# A nanobody on the helical surface of a DUF2459 protein

The surface this nanobody covers is largely helical, with small nonpolar side chains and an aspartate along a central helix, a patch of basic residues, and adjoining loops. It belongs to a DUF2459 domain-containing protein from unclassified Porticoccaceae.

Target sequence: MSDSQLYFCRDGIHTHLVIPSAALLRVLPELDEQLRGTQWARIGWGDYLYYGSAQQSLMLGLRALLLPTRATIAVLGISDINQYRSSYATGRTYSINANLGVIDAVVAFISRHFKVDKYHQLIKVRARDSGETFFQSRGIYMCINTCNNWTSRGLKIAGLRCLPRLNFLPSQVERSVRRNGYLPLPLLLPEPQQQSN

Starting nanobody: QVQLVESGGGLVQAGGSLRLSCAASGFTDDIMKMAWYRQAPGKEREWVAAIIPNLGRIRYADSVKGRFTISRDNAKNTVYLQMNSLKPEDTAVYYCNVILYGGDDDVKAYWGQGTQVTVSA

All structures and effects described here are computed predictions of the interface, not measurements. Numbering runs sequentially along each chain and follows no antibody scheme.

Initially, binder Lys33 and Tyr37 make polar bonds to target Asp104 on the central helix. Among the binder's loops, CDR2 lies near target Val27 and His120, while CDR3 reaches the basic patch at target Arg153 and Lys156. Every variant mutates the running best binder, and only improvements are carried forward.

## CDR2 and the central helix

The first variant has arginine in place of Ile52, tyrosine in place of Leu55 and asparagine in place of Gly56. It is predicted to bind much more weakly than the start. Ile52 originally rests against target Val27, and the backbone of Leu55 hydrogen-bonds to target His120. Crowding is plausible, but no reliable pose emerges to confirm it.

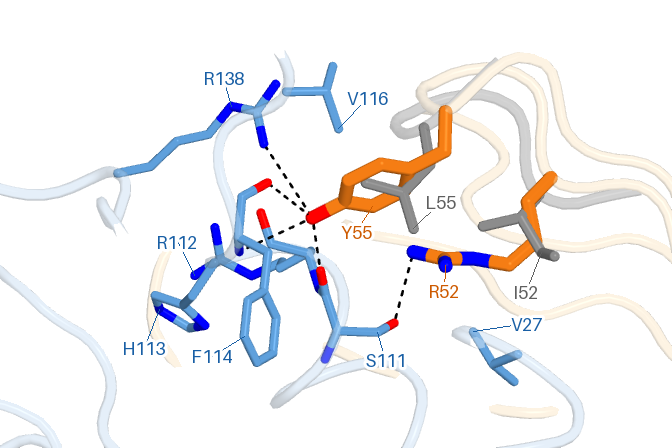
Binder Tyr55 and Arg52 near target Val27, Arg112 and Val116, with old side chains gray, new ones orange and target residues blue. These views use one predicted model apiece and draw its polar contacts as dashes; a bond that most other predictions lack is treated as absent in the text.

With leucine in place of Met32, histidine in place of Asn54 and phenylalanine in place of Tyr101, binding is expected to improve. His54 lies against target Arg112, which asparagine only grazed. Phe101 preserves its predecessor's contact with that arginine, while Leu32 retains only target Ala108. A second ring beside the flat guanidinium group may help, though no mutation is isolated. All three enter the running best.

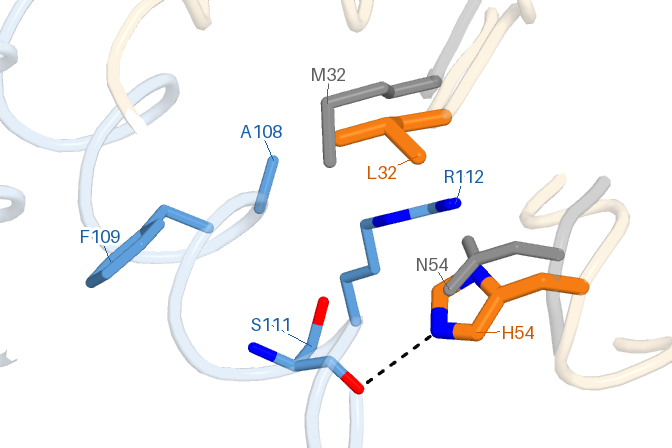
Leucine and histidine at binder positions 32 and 54, with target Ala108 and Arg112.

For tyrosine in place of Arg59 and tryptophan in place of Phe101, predicted affinity is far lower, and the binder cannot be placed reliably. Arg59 had hydrogen-bonded to the backbone of target Arg26, a reach tyrosine may not reproduce. Tryptophan could also be too broad beside target Arg112.

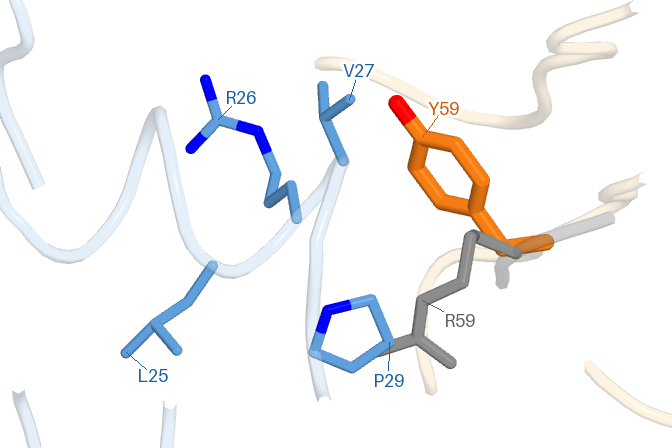
Tyrosine in place of binder Arg59, with target Arg26 and Pro29.

When valine in place of Leu32 and tyrosine in place of Phe101 are modeled, the complex is destabilized. Tyr101 still meets target Arg112, but the shorter valine scarcely reaches target Ala108, and binder Ile99 loses target Ala105. Looser packing along the helix is a likely cause.

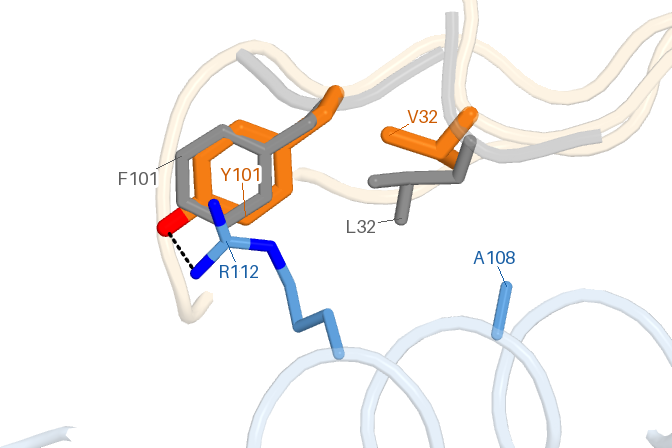
Valine and tyrosine at binder positions 32 and 101, with target Ala108 and Arg112.

## The basic patch and the helix face

The next variant carries proline in place of Ile52, glycine in place of Asp104 and histidine in place of Asp105. It is a much weaker binder in prediction, with no dependable pose. Histidine lacks the charge that paired binder Asp105 with target Lys156, while proline and glycine may alter the backbone.

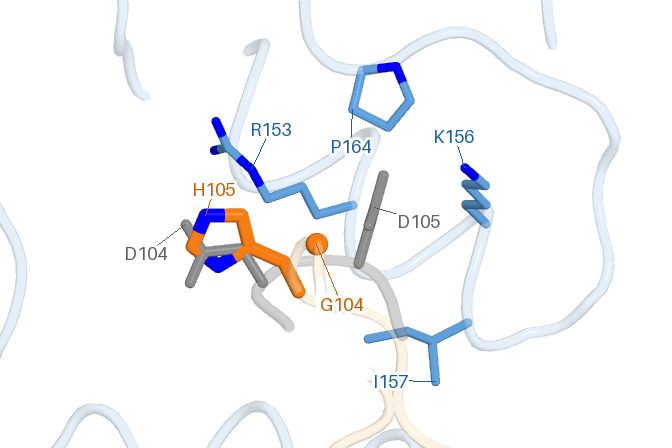
Glycine and histidine at binder positions 104 and 105, overlaid on the earlier pose beside target Arg153 and Lys156.

With alanine in place of Leu32 and serine in place of Asp104, binding is expected to suffer greatly. Alanine only brushes target Ala108, and serine, like the aspartate before it, makes little contact. Binder Asp105, although unchanged, loses its salt bridge to target Lys156, and binder Trp111 leaves target Leu100, suggesting that the damage is partly indirect.

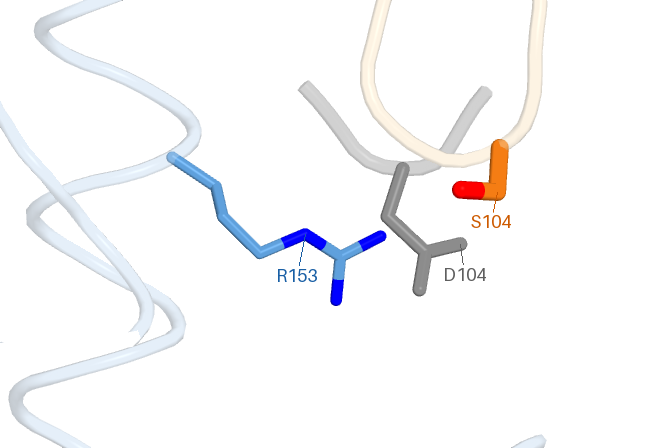
Serine in place of binder Asp104, with target Arg153.

For aspartate in place of Gly56, leucine in place of Ile99 and glutamate in place of Asp105, computed affinity is far lower. Ile99 had fitted against target Asp104, Ala105 and Ala108, and binder Asp105 had paired with target Lys156. Branching and reach may matter even in conservative exchanges, but without a trustworthy pose the cause stays open.

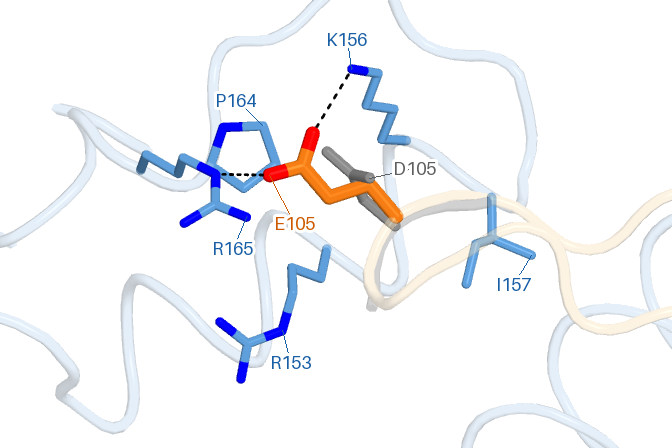
Glutamate in place of binder Asp105, with target Arg153 and Lys156.

Modeling phenylalanine in place of Leu32 and leucine in place of Gly56 destabilizes the complex. Contacts do grow: Phe32 adds target Val27 and Ser111, Leu56 meets target His120, and binder Asp105 gains a salt bridge to target Arg153. However, binder Arg57 loses its hydrogen bond to the backbone of target Val27, and binder Ile99 loses target Ala105. This mixed picture does not clearly explain the decline.

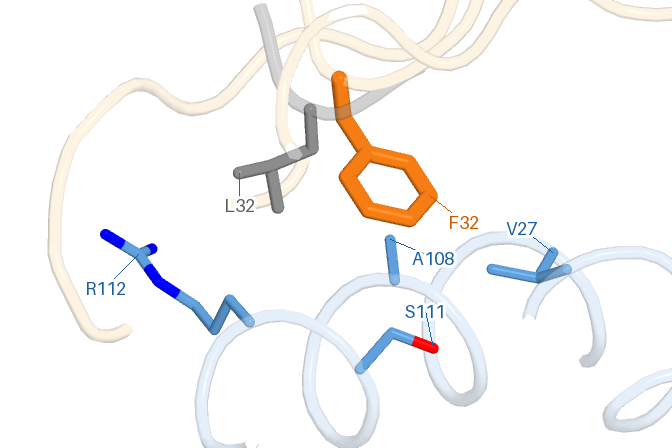
Phenylalanine in place of binder Leu32, with target Val27, Ala108 and Ser111.

Another variant combines glutamate in place of Ile52 with tyrosine in place of both Asp105 and Ala109. It is predicted to be much weaker, and its position on the target is unresolved. It puts charge where nonpolar target Val27 was contacted, removes the partner of target Lys156 and adds bulk opposite target Gly101, any of which could hurt.

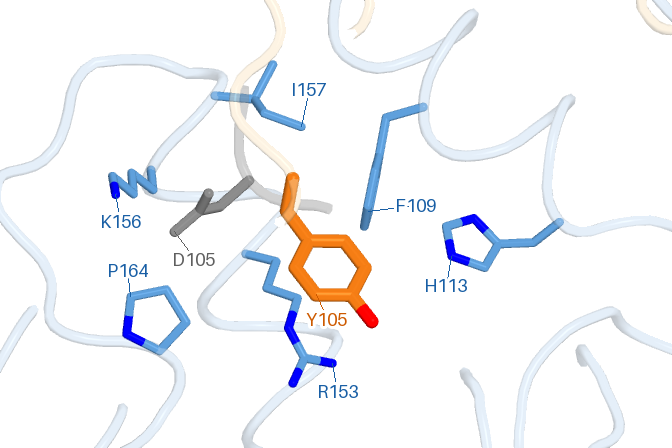
Tyrosine in place of binder Asp105, with target Phe109, Arg153 and Lys156.

With threonine in place of Pro53, tyrosine in place of Phe101 and glycine in place of Asp105, binding is expected to weaken. Position 53 makes no lasting contact either way, and Tyr101 keeps target Arg112. Glycine gives up packing on target Arg153 and the salt bridge to target Lys156. A new bridge from binder Asp104 to target Arg165 may partly compensate.

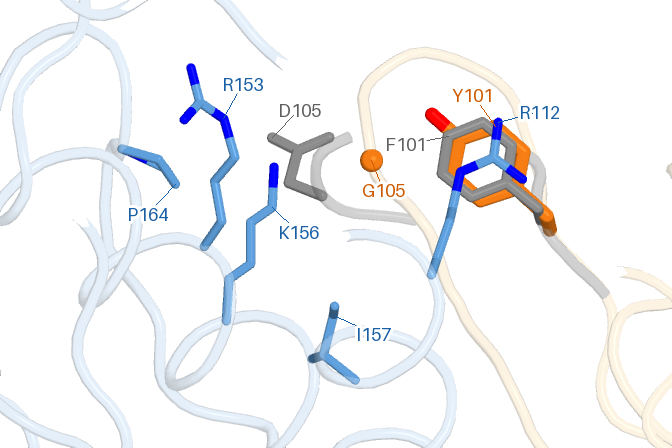
Tyrosine and glycine at binder positions 101 and 105, with target Arg112, Arg153 and Lys156.

## The charged residues around the three loops

For glutamate in place of Asp30, glycine in place of Leu55 and tyrosine in place of Asp104, predicted affinity is higher. Binder Glu30 forms salt bridges to target Arg112 and Arg138, where the shorter aspartate had no stable contact. Tyr104 turns a marginal position into one that lies against target Arg153, Pro164 and Arg165, with a backbone hydrogen bond to that Arg153. Position 55 remains peripheral.

These gains apparently outweigh lost packing on target Leu100 and Gly101 and the lost bond from binder Arg57 to target Val27. The three mutations join the running best together.

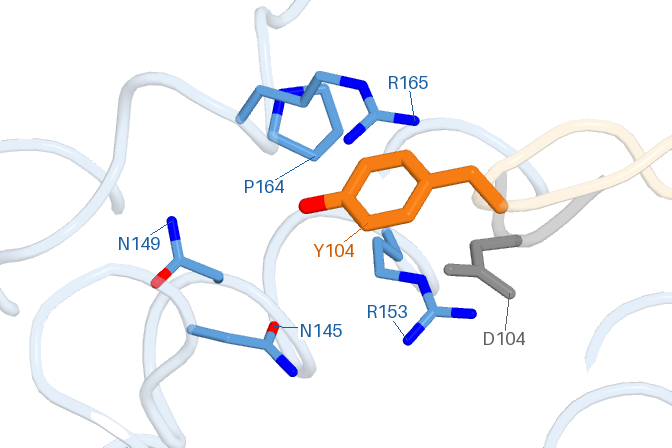
Tyrosine in place of binder Asp104, with target Arg153, Pro164 and Arg165.

When aspartate in place of Leu32, tyrosine in place of Arg57 and tryptophan in place of Tyr104 are modeled, the complex is greatly destabilized and has no convincing arrangement. Tyrosine cannot reproduce the salt bridge from Arg57 to target Glu30, and a carboxylate probably suits target Ala108 poorly. The tryptophan's share is unknown.

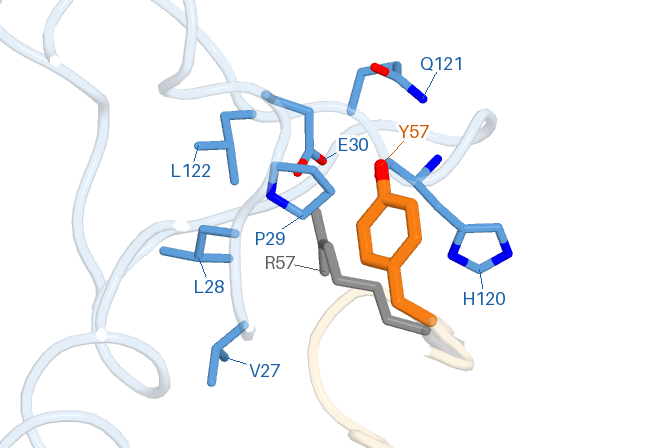
Tyrosine in place of binder Arg57, overlaid on the earlier pose beside target Glu30 and His120.

A further variant has arginine in place of Glu30, leucine in place of Ile52 and phenylalanine in place of Arg57. It is computed to bind far more weakly, with no reliable pose. The charge reversal may repel target Arg112 and Arg138, while phenylalanine can neither pair with target Glu30 nor hydrogen-bond to the backbone of target His120.

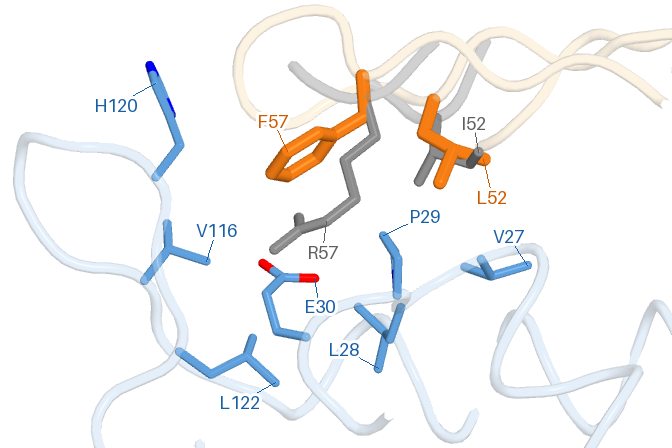
Leucine and phenylalanine at binder positions 52 and 57, overlaid on the earlier pose beside target Val27, Glu30 and His120.

With lysine in place of Phe101, tryptophan in place of Tyr104 and isoleucine in place of Asp105, binding is expected to be severely compromised. The pose is uncertain, but electrostatics offers a reason: a positive charge replaces the ring on target Arg112, and target Lys156 loses its acidic partner.

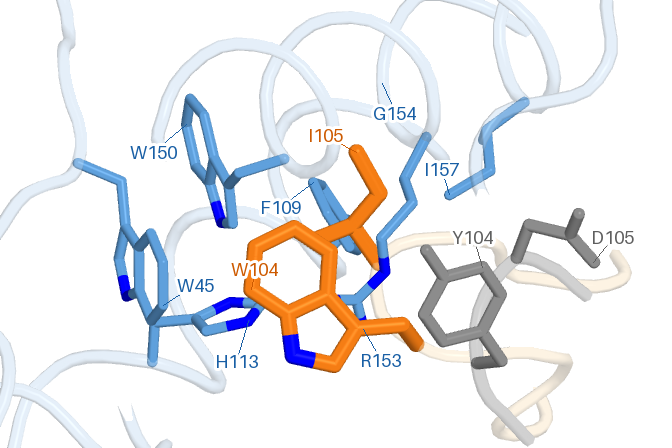
Tryptophan and isoleucine at binder positions 104 and 105, overlaid on the earlier pose beside target Phe109, Arg153 and Ile157.

## The length of CDR3 and the turn of CDR2

For glycine in place of Asp105 and proline in place of Ala109, predicted affinity is far lower. Glycine only skims the basic patch, forfeiting the bridge to target Lys156, and binder Tyr104 loses its backbone bond to target Arg153. Proline drops alanine's faint contact with target Gly101 and may distort the loop. A new backbone bond from binder Gly55 to target His120 evidently cannot compensate.

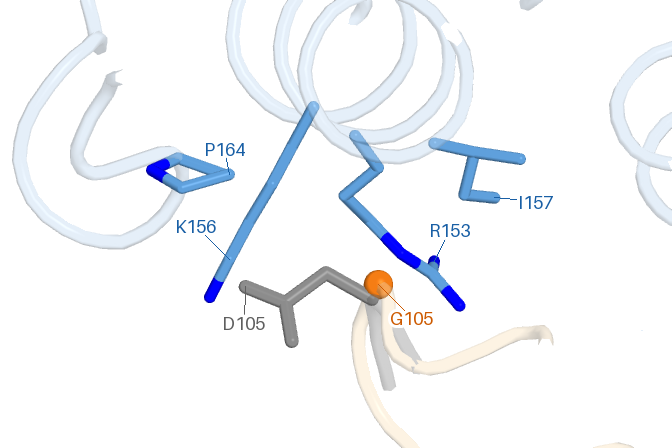
Glycine in place of binder Asp105, with target Arg153, Lys156 and Pro164.

Modeling tyrosine in place of Ile99 and phenylalanine in place of Tyr104 strongly destabilizes the complex, leaving no credible pose. Position 104 loses only a hydroxyl, whereas position 99 must fit a ring against target Ala105 and Ala108. Crowding there seems likelier, although the two effects are not separated.

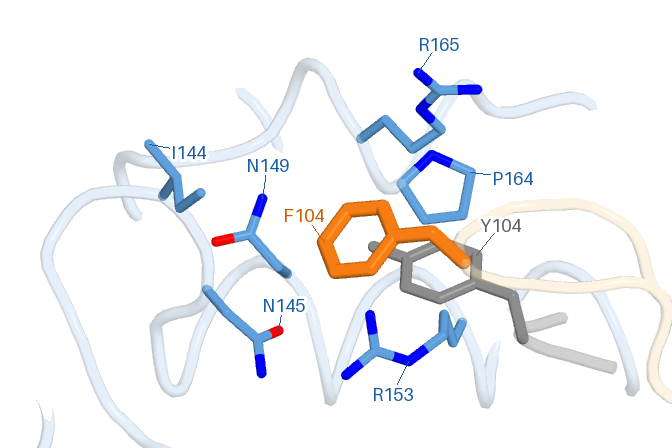
Phenylalanine in place of binder Tyr104, with target Arg153, Pro164 and Arg165.

The next variant carries arginine in place of Gly56 and alanine in place of Val107. It is predicted to be the stronger binder. Arg56 rests on target His120, which glycine hardly reached. Ala107 keeps target Ile157 but gives up target Ala105 and Phe109, while binder Ala109 regains target Gly101. The gain may come from the arginine, from a better-seated CDR3 or from both, and both mutations are kept.

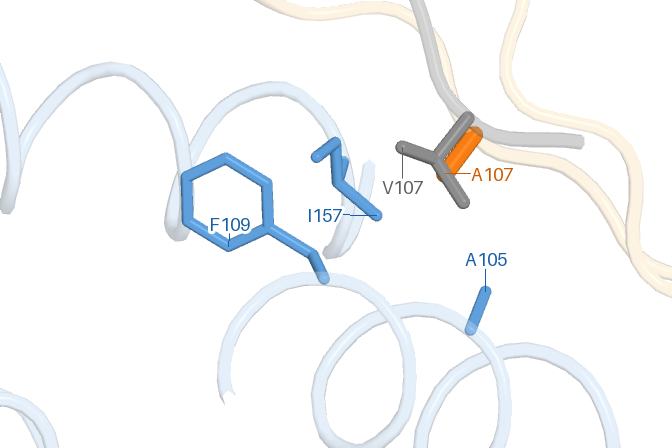
Alanine in place of binder Val107, with target Ala105, Phe109 and Ile157.

With aspartate in place of Tyr104, glycine in place of Asp105 and leucine in place of Ala109, binding is expected to fall sharply. Leu109 still meets target Gly101, and binder Asp104 forms a salt bridge with target Arg165. Yet positions 104 and 105 surrender their packing on target Arg153 and Pro164, the backbone hydrogen bond and the bridge to target Lys156. New contacts elsewhere, including binder Asp106 against that lysine, appear insufficient.

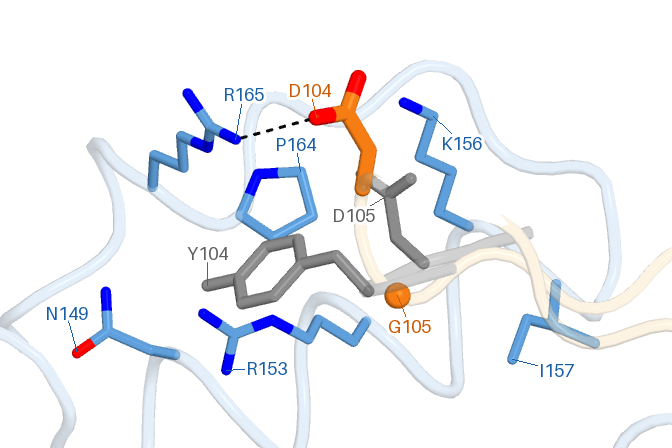
Aspartate and glycine at binder positions 104 and 105, with target Arg153, Lys156 and Arg165.

## The interface as a whole

The best design carries Glu30, Leu32, His54, Gly55, Arg56, Phe101, Tyr104 and Ala107. It is predicted to bind far better than the start, through a confidently modeled interface.

Final nanobody: QVQLVESGGGLVQAGGSLRLSCAASGFTDEILKMAWYRQAPGKEREWVAAIIPHGRRIRYADSVKGRFTISRDNAKNTVYLQMNSLKPEDTAVYYCNVILFGGYDDAKAYWGQGTQVTVSA

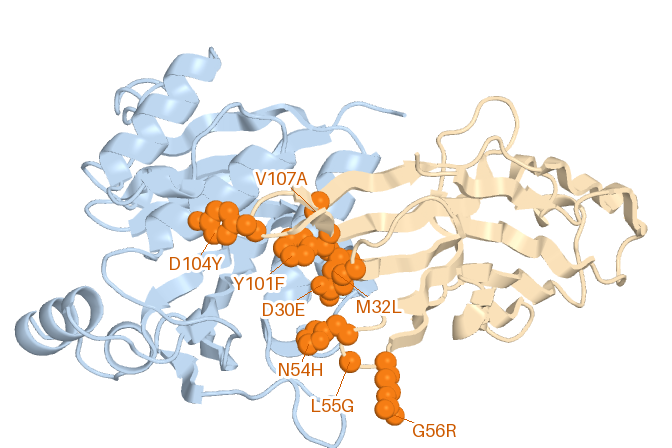
The whole final complex, with the target pale blue, the binder pale orange and side chains that differ from the start as orange spheres.

At the target's basic patch, the predictions favor binder Tyr104 for broad packing and Asp105 for pairing with target Lys156. Every variant replacing that aspartate fares worse, even with glutamate, though always alongside other mutations. Around target Arg112, they favor an acid at binder position 30 and modest rings at 54 and 101.

Along the central helix, the favored binder residues are aliphatic: Leu32, Ile99 and small alanines at 107 and 109. Binder Lys33 and Tyr37 hold target Asp104 in both the starting and final designs, but are never varied. In CDR2, the favored arrangement keeps Ile52 on target Val27, with binder arginines at 56, 57 and 59 engaging target His120, Glu30 and exposed backbone.

The predictions argue against aromatic replacements for binder Arg57 and Arg59, charge at nonpolar positions 32 and 52, positive charge facing target Arg112, and side chains much smaller or larger than leucine at position 32. They tend to reward new contacts that leave the existing salt bridges intact.